# Side-chain preferences of a minibinder against Paenibacillus YdeE

The binder covers a surface of the Paenibacillus transcriptional regulator YdeE made up of a tyrosine-bearing loop and adjoining helix, a second helix presenting phenylalanine and arginine, and a loop with neighbouring proline and phenylalanine residues.

Target sequence: MEPVLVKKERLVIVGFQQRVLPYDNAIPQLYGQWAERANEVDQVIPGRTFGVELVPSGSTREDGFEFVAGAKVMTESLVIPEGMITFVAEAGSYAVFTYRGTLGFIRTFIDRIYRDWLSPKWSVRAGYHMEVYDERFLGPFNEESIVEIWVPVTVNEAASIA

Starting minibinder, 93 residues: GEVSEEDFDEFVELLVERLRRRGLEVDEEREDDEGGLYYELRVRSGDYSAILLLYFIPSEFEPYLEDPDREEELIEILVSEAFEQLDYFDEED

Folding the sequences together gives this model.
Amino acid sequence: MEPVLVKKERLVIVGFQQRVLPYDNAIPQLYGQWAERANEVDQVIPGRTFGVELVPSGSTREDGFEFVAGAKVMTESLVIPEGMITFVAEAGSYAVFTYRGTLGFIRTFIDRIYRDWLSPKWSVRAGYHMEVYDERFLGPFNEESIVEIWVPVTVNEAASIA
Amino acid sequence: GEVSEEDFDEFVELLVERLRRRGLEVDEEREDDEGGLYYELRVRSGDYSAILLLYFIPSEFEPYLEDPDREEELIEILVSEAFEQLDYFDEED
């Protein structure tokens, strides 16, 4: 699959973070926890829910990783509700992959980004990626649901000069 | 009604049977630990495989498992997606 290469502004995400294992039921529960308490954050920019998967340098996903479920906020200068955290995605280039289908196969799709869909046009820039849910997400078992996967990248000079 | 773990297990069994009848190899792994109950279904055709993850979240399954027509619809969706995942690799290799 070929991603869309785009530049994005710095974004600040407020949400819940938990160490999880691959395929851990804690991930869906974390999204649920965010949904229940999102109204405690006054500065939430509506329309998108973010899932951030952070793999520490020198580790594999099989050892476990940090997962953040939350939403974009307008500013870093806010009071964070108890139990929540702030994650910052720096401004830069992203490879944006579009998943269409039920959530049943989304993990296979994400795994393929790093296993099968690498390209000389870009290099992975950071140790995280984001699952982005907006109004096109029609539920976990709707085959027409769309989820974007945003992978921070450096665009290689031969692929882009502009 | 409330979807039980037994209802969920029965649904997965029906899905796995359907996948196998459609000619796919299926390795089933059921996990029930502090992370909760879920199934990892590795579906294979030749050298290609994909992983289907089904988490036991009763509220997500209730609309489908309480109605046999809706349950059949969900099974057909998941089977169709399994073939799409496996056919995609045939095109890219």
């Amino acid at each position: 699959m070929e991603p869309v290469l785009v530049k994005k502004e710095r974004l600040v995400i407020v949400g819940f973070q938990q160490r999880v294992l691959p395929y851990d039921n804690a991930i869906p529960q974390l999204y649920g926890q965010w949904a229940e308490r999102a109204n405690e954050v006054d500065q939430v920019i509506p329309g998108r829910t973010f899932g951030v998967e952070l793999v520490p340098s020198g580790s594999t996903r099989e050892d476990g990783f940090e997962f953040v479920a939350g939403a974009k906020v307008m500013t870093e200068s806010l009071v964070i509700p108890e139990g929540m955290i702030t994650f910052v995605a720096e401004a830069g280039s992203y490879a944006v992959f579009t998943y269409r289908g039920t959530l049943g196969f989304i993990r296979t799709f994400i795994d393929r980004i790093y296993r099968d869909w690498l390209s000389p046009k870009w290099s992975v820039r950071a140790g995280y990626h984001m699952e982005v849910y907006d109004e096109r997400f029609l539920g976990p078992f709707n085959e027409e649901s769309i989820v974007e996967i945003w992978v921070p990248v450096t665009v290689n000079e031969a692929a882009s000069i502009a | 009604g409330e979807v039980s773990e037994e209802d969920f297990d029965e649904f997965v069994e029906l899905l796995v049977e359907r996948l196998r009848r459609r000619g796919l190899e299926v390795d089933e792994e059921r996990e029930d630990d502090e992370g909760g109950l879920y199934y990892e279904l590795r579906v294979r055709s030749g050298d290609y495989s994909a992983i289907l993850l089904l988490y036991f979240i009763p509220s997500e399954f209730e609309p489908y498992l309480e109605d046999p027509d809706r349950e059949e619809e969900l099974i057909e969706i998941l089977v169709s997606e399994a073939f799409e995942q496996l056919d995609y690799f045939d095109e890219e290799d």

All structures and changes in binding described here come from computation, not measurement.

The binder's third strand forms backbone hydrogen bonds with target G104 and T108, while its second and third helices cover target F141 and F105. Residues belong to the binder unless marked as the target's. Each design is compared with its parent, the best design so far, and its mutations are carried forward only if predicted binding improves.

## The strand and its flanking contacts

Design 1 changes G to H at position 35, I to L at position 51 and E to S at position 81. The backbones of loop residue G35 and strand residue I51 hydrogen-bond to target N25 and T108, respectively; E81, in the third helix, bonds to target T102. The variant's predicted affinity rises above the parent's, and it becomes the new parent. H35 rests against target N25 and A26, L51 reaches target Y23, and S81 keeps a bond to target T102. The added packing may explain the gain, although no mutation is isolated.

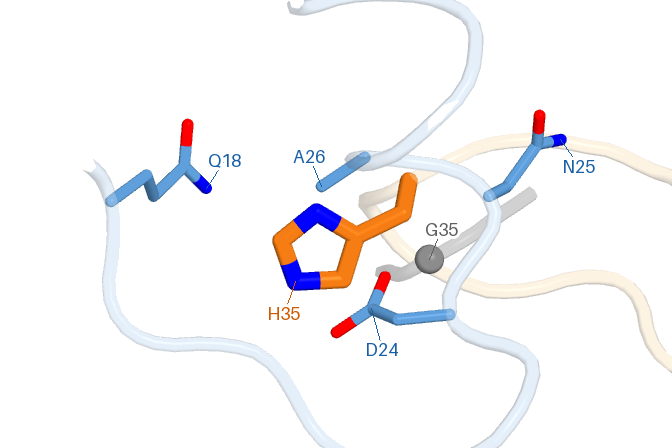
G to H at position 35 near target D24, N25 and A26, with the old side chain gray, the new one orange and target residues blue. Each close-up shows one of several predicted models, with close polar atoms joined by dashes; the text goes by what most predictions agree on, which may be fewer bonds.

Design 2 changes L to Y at position 74, A to M at position 82 and F to Y at position 89, which touch target F141, F105 and R112, respectively. The mutations are predicted to leave the binder holding the target far less tightly. No reliable pose emerges, so crowding by the larger side chains is only a possibility.

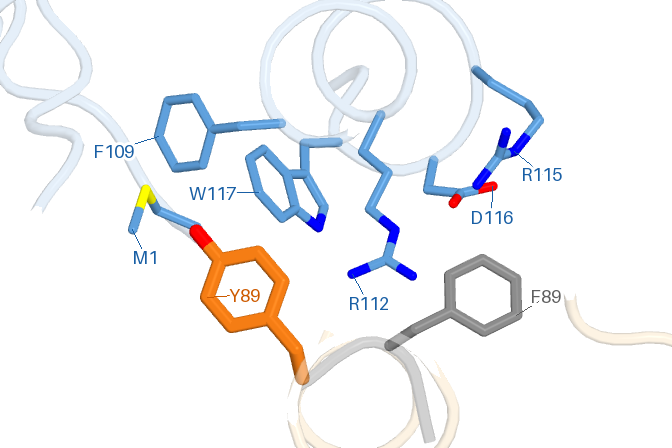
F to Y at position 89, with target F109, R112 and W117.

Design 3 changes D to T at position 33, which has no stable target contact, and S to E at position 81, beside target T102 and F105. The takeaway is that predicted binding holds steady. Glutamate regains a bond to the backbone of target T102, while S80 loses its bond to target E143. Serine therefore seems unlikely to explain the earlier gain alone.

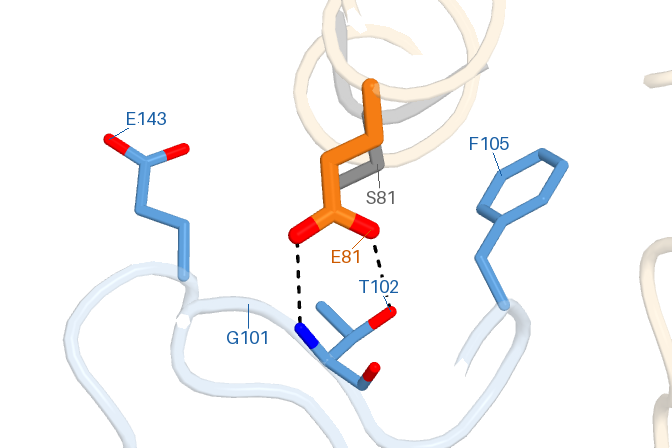
S to E at position 81, with target T102, F105 and E143.

Design 4 changes H to Y at position 35, against target N25 and A26, and L to V at position 51, against target Y23. Modelled against the target, it shows no change from the parent. Y35 adds a hydrogen bond to target Q18, whereas the shorter V51 loses target Y23. The effects may cancel, or both may be small.

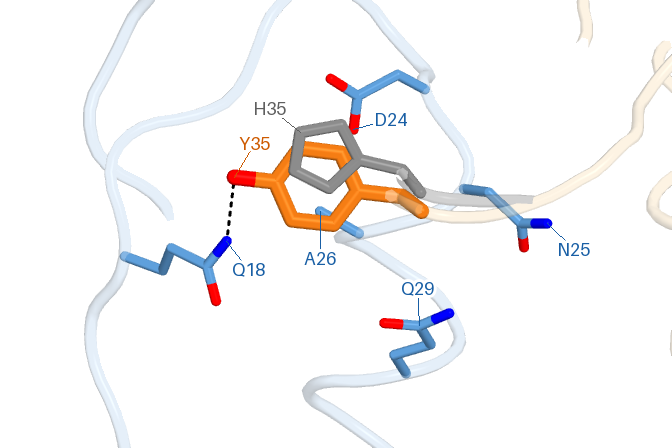
H to Y at position 35, with target Q18, D24, N25 and A26.

## Contacts around the target's prolines and aromatic rings

Design 5 changes Y to V at position 55, E to Y at position 60 and F to K at position 89. Strand residue Y55 bonds to the backbone of target Y23 and lies against target N25 and P28; E60 touches target P140, and F89 target R112. In predicted binding, the advantage goes to the parent by a wide margin. V55 retains only target N25, and K89 has no lasting contact, though Y60 adds target F141. Lost aromatic packing and a positive charge near target R112 could both contribute.

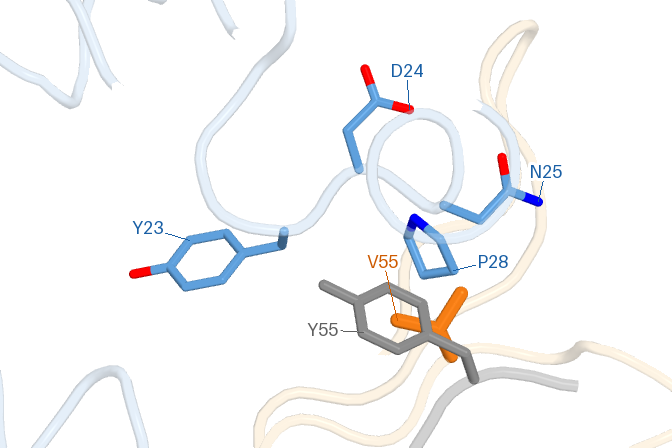
Y to V at position 55, with target Y23, N25 and P28.

Design 6 changes L to I at position 52, Y to D at position 64 and S to T at position 80. L52 lies against target G104 and F105, Y64 covers target F141, and S80 bonds to target E143. All told, the variant is predicted to bind far more weakly. Its placement is uncertain, but a carboxylate is plausibly a poor replacement for a ring beside target F141.

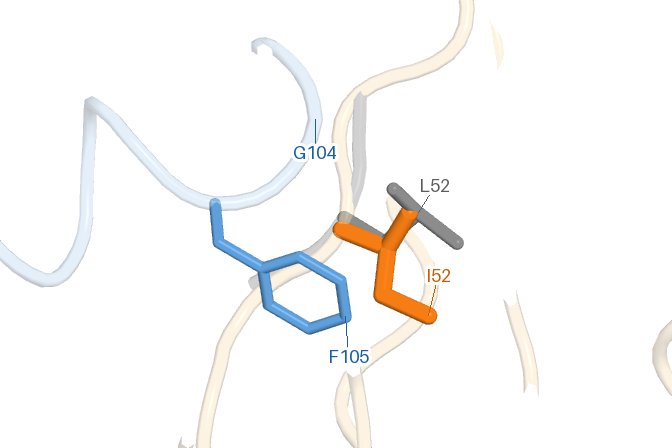
L to I at position 52, with target G104 and F105.

Design 7 changes F to I at position 61, L to Q at position 78 and F to W at position 89. F61 contacts target F141, F89 contacts target R112, and L78 grazes target T102, F105 and F141. The variant's computed affinity sinks below the parent's. Each replacement keeps the same partners, but S81 loses its bond to target T102. Polar glutamine may be ill suited to this largely hydrophobic site.

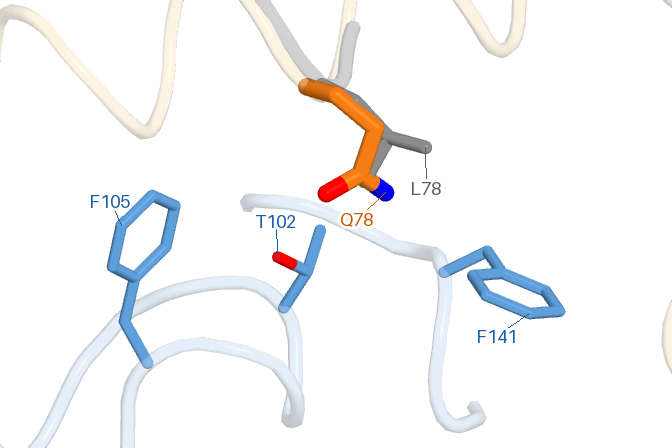
L to Q at position 78, with target T102, F105 and F141.

Design 8 changes I to V at position 57, F to Y at position 61 and Q to N at position 85. I57 touches target P28, F61 touches target F141, and Q85 lies on target F105 while hydrogen-bonding to target R112. The mutations are expected to leave binding much weaker. Y61 keeps its partner, but V57 loses target P28 and N85 loses the bonds, probably because both are shorter. D87 gains a salt bridge to target R115 but also approaches the like-charged target D116.

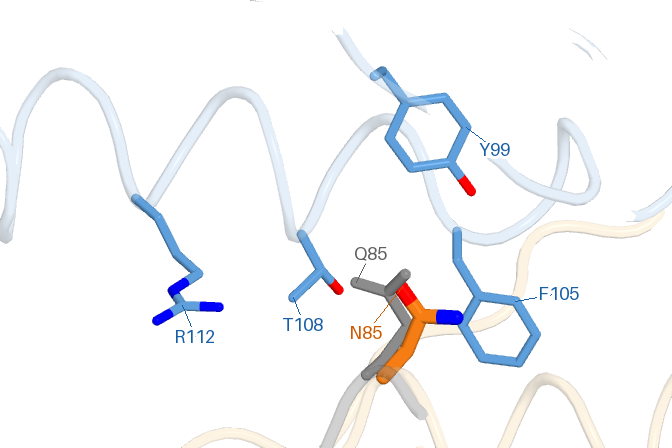
Q to N at position 85, with target F105, T108 and R112.

Design 9 changes E to R at position 60, beside target P140, and F to R at position 89, beside target R112. The upshot is that predicted binding deteriorates sharply. The complex cannot be modelled with confidence; repulsion between R89 and target R112 is one possible cause.

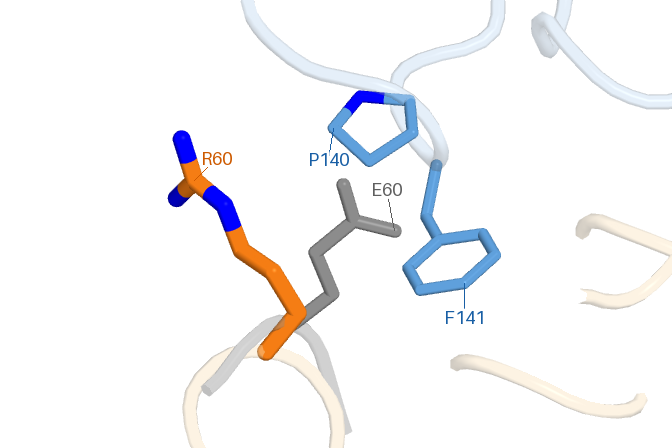
E to R at position 60, overlaid on the parent's pose, with target P140 and F141.

Design 10 changes L to A at position 37, I to H at position 57 and F to Y at position 61. The L37 backbone bonds to target N25, while I57 and F61 touch target P28 and F141. The computed result is no change from the parent. A37 only brushes target N25, but H57 bonds to it and retains target P28. Y61 still meets target F141, and its tolerance here suggests that the other mutations drive the loss in design 8.

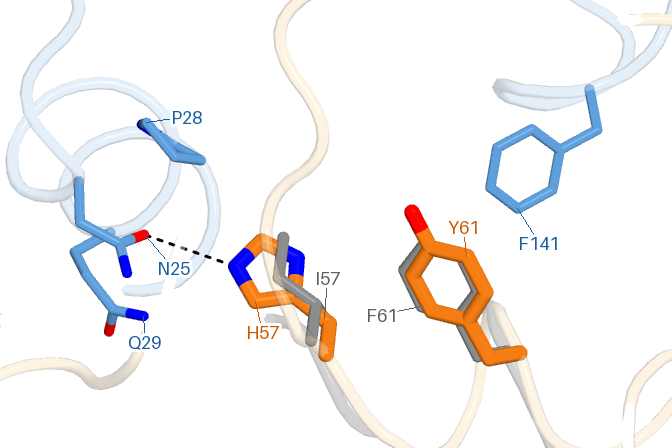
I to H at position 57 and F to Y at position 61, with target N25, P28 and F141.

## The sheet and the third helix

Design 11 changes A to G at position 50, L to A at position 78 and Q to E at position 85. All three original residues touch target F105, L78 only lightly, and Q85 also bonds to target R112. Against this variant, the parent has a large predicted advantage. No dependable pose is available, though a more flexible strand and reduced hydrophobic bulk could loosen the surface facing target F105.

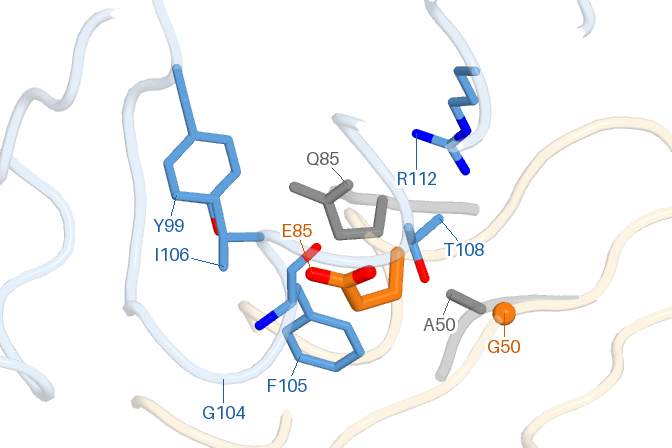
Q to E at position 85 and A to G at position 50, overlaid on the parent's pose, with target F105, T108 and R112.

Design 12 changes E to L at position 40, which skims target Y23, and L to M at position 52, against target G104 and F105. Overall, the variant is predicted to bind no differently. L40 settles against target Y23 and M52 keeps target F105, but H35 and Y55 each lose a hydrogen bond, perhaps offsetting the new packing.

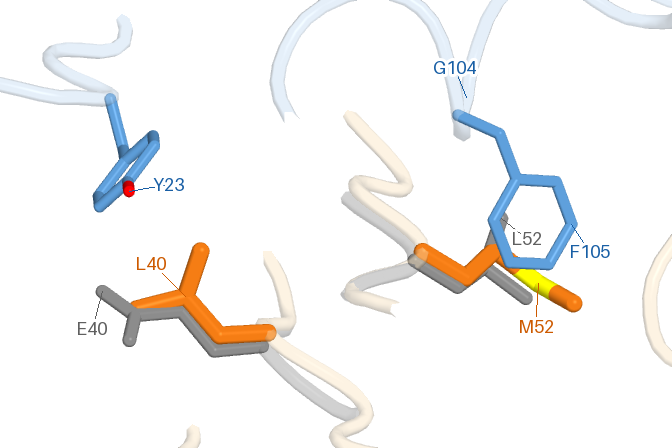
L to M at position 52 and E to L at position 40, with target Y23, G104 and F105.

Design 13 changes L to I at position 51, beside target Y23, and again L to M at position 52, beside target G104 and F105. Its predicted affinity stays level with the parent's. I51 keeps both the packing and the backbone bond to target T108, and M52 retains target F105. These strand positions appear to accept some exchange of aliphatic side chains.

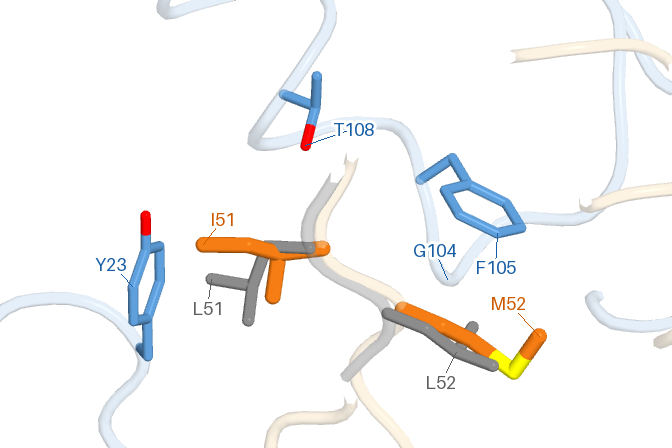
L to I at position 51 and L to M at position 52, with target Y23, F105 and T108.

Design 14 changes Y to S at position 38 and L to V at position 53. Y38, in the second strand, lies against target Y23 and N25; L53 touches target Y23 and pairs its backbone with target G104. The mutations are predicted to leave the binder holding the target more tightly, and this design becomes the parent. S38 and D33 now hydrogen-bond to target N25, replacing backbone bonds from H35 and L37, while V53 preserves leucine's contacts. Serine may make room for polar contacts, and valine generally suits strands, but their contributions are not separated.

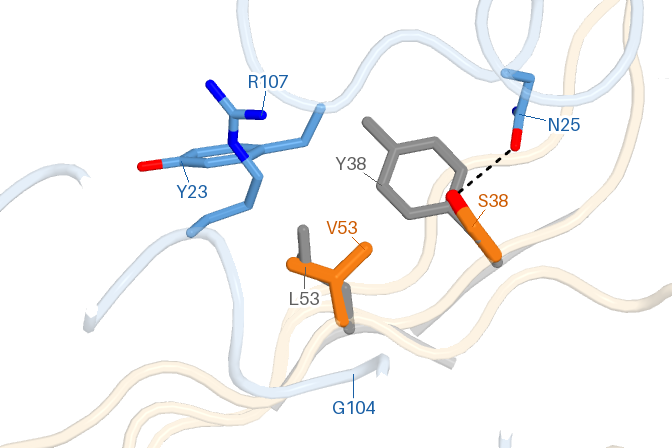
L to V at position 53 and Y to S at position 38, with target Y23, N25 and G104.

Design 15 changes V to A at position 53, against target Y23, and L to A at position 86, a loop site without persistent target contact. The finding is that modelled binding deteriorates. A53 keeps the backbone bond but no longer reaches target Y23, and D33 loses target N25. Position 53 probably needs more bulk, although an indirect effect from position 86 remains possible.

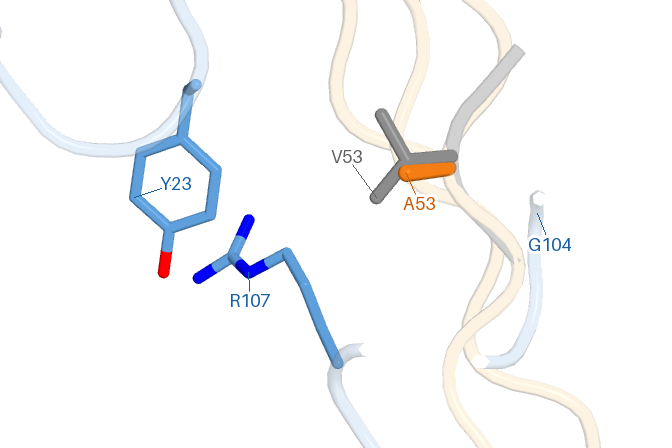
V to A at position 53, with target Y23, G104 and R107.

Design 16 changes F to Y at position 61, S to E at position 81 and Y to E at position 88. F61 meets target F141, S81 meets target T102 and F105, and Y88 has no consistent partner. The prediction registers no change from the parent. Y61 keeps its contact, E81 adds a bond to the backbone of target T102, and E88 sits near the like-charged target D116. As in design 3, the loss of the S80 bond to target E143 may offset the added bond.

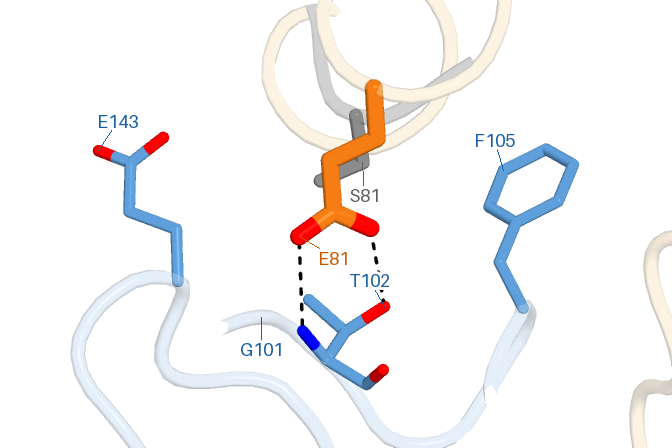
S to E at position 81, with target G101, T102, F105 and E143.

Design 17 changes Y to H at position 55, which spans target Y23, N25 and P28, and Q to N at position 85, which contacts target F105 and R112. In computed binding, the advantage goes to the parent. H55 bonds to target N25 but loses target Y23, and N85 again loses target R112. Shorter reach at either position could be responsible.

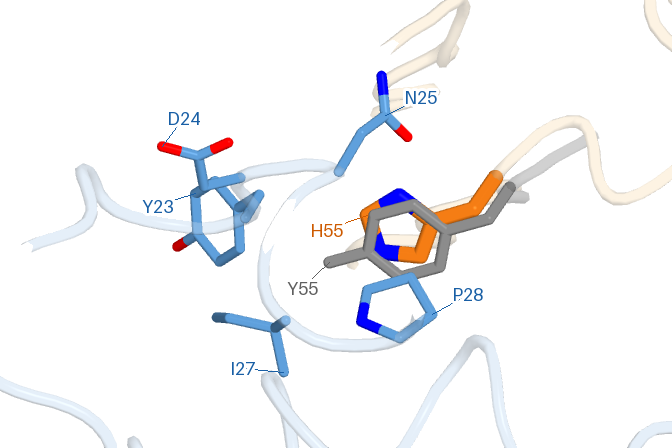
Y to H at position 55, with target Y23, N25 and P28.

## The whole interface

Design 14 is the best overall and is predicted to bind better than the start, with a confidently modelled interface. It carries H35, L51 and S81 from design 1, together with S38 and V53.

Final sequence: GEVSEEDFDEFVELLVERLRRRGLEVDEEREDDEHGLSYELRVRSGDYSALLVLYFIPSEFEPYLEDPDREEELIEILVSSAFEQLDYFDEED

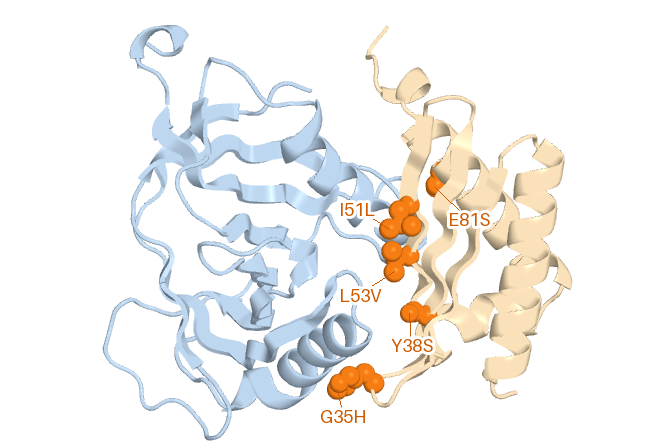
The final complex, with the target pale blue, the binder pale orange and side chains that differ from the start as orange spheres.

The predictions favor a strand whose backbone bonds to target G104 and T108, with aliphatic side chains at positions 51 to 53 and more bulk than alanine at 53 to reach target Y23. Tyrosine at 55 supplies both packing and a hydrogen bond. Around target N25, they favor a ring such as histidine or tyrosine at 35 and a small polar residue at 38. Target F141 appears to suit aromatic residues at 61 and 64, and target R112 glutamine at 85. Position 81 accepts serine or glutamate as a partner for target T102.

The predictions disfavor combinations that shorten positions 55 or 85, put positive charge at 89, replace Y64 with an acid or L78 with a polar or smaller residue, or alter the alanines at 50 and 82 beside target F105. Because every design combines mutations, these preferences for individual positions remain inferences.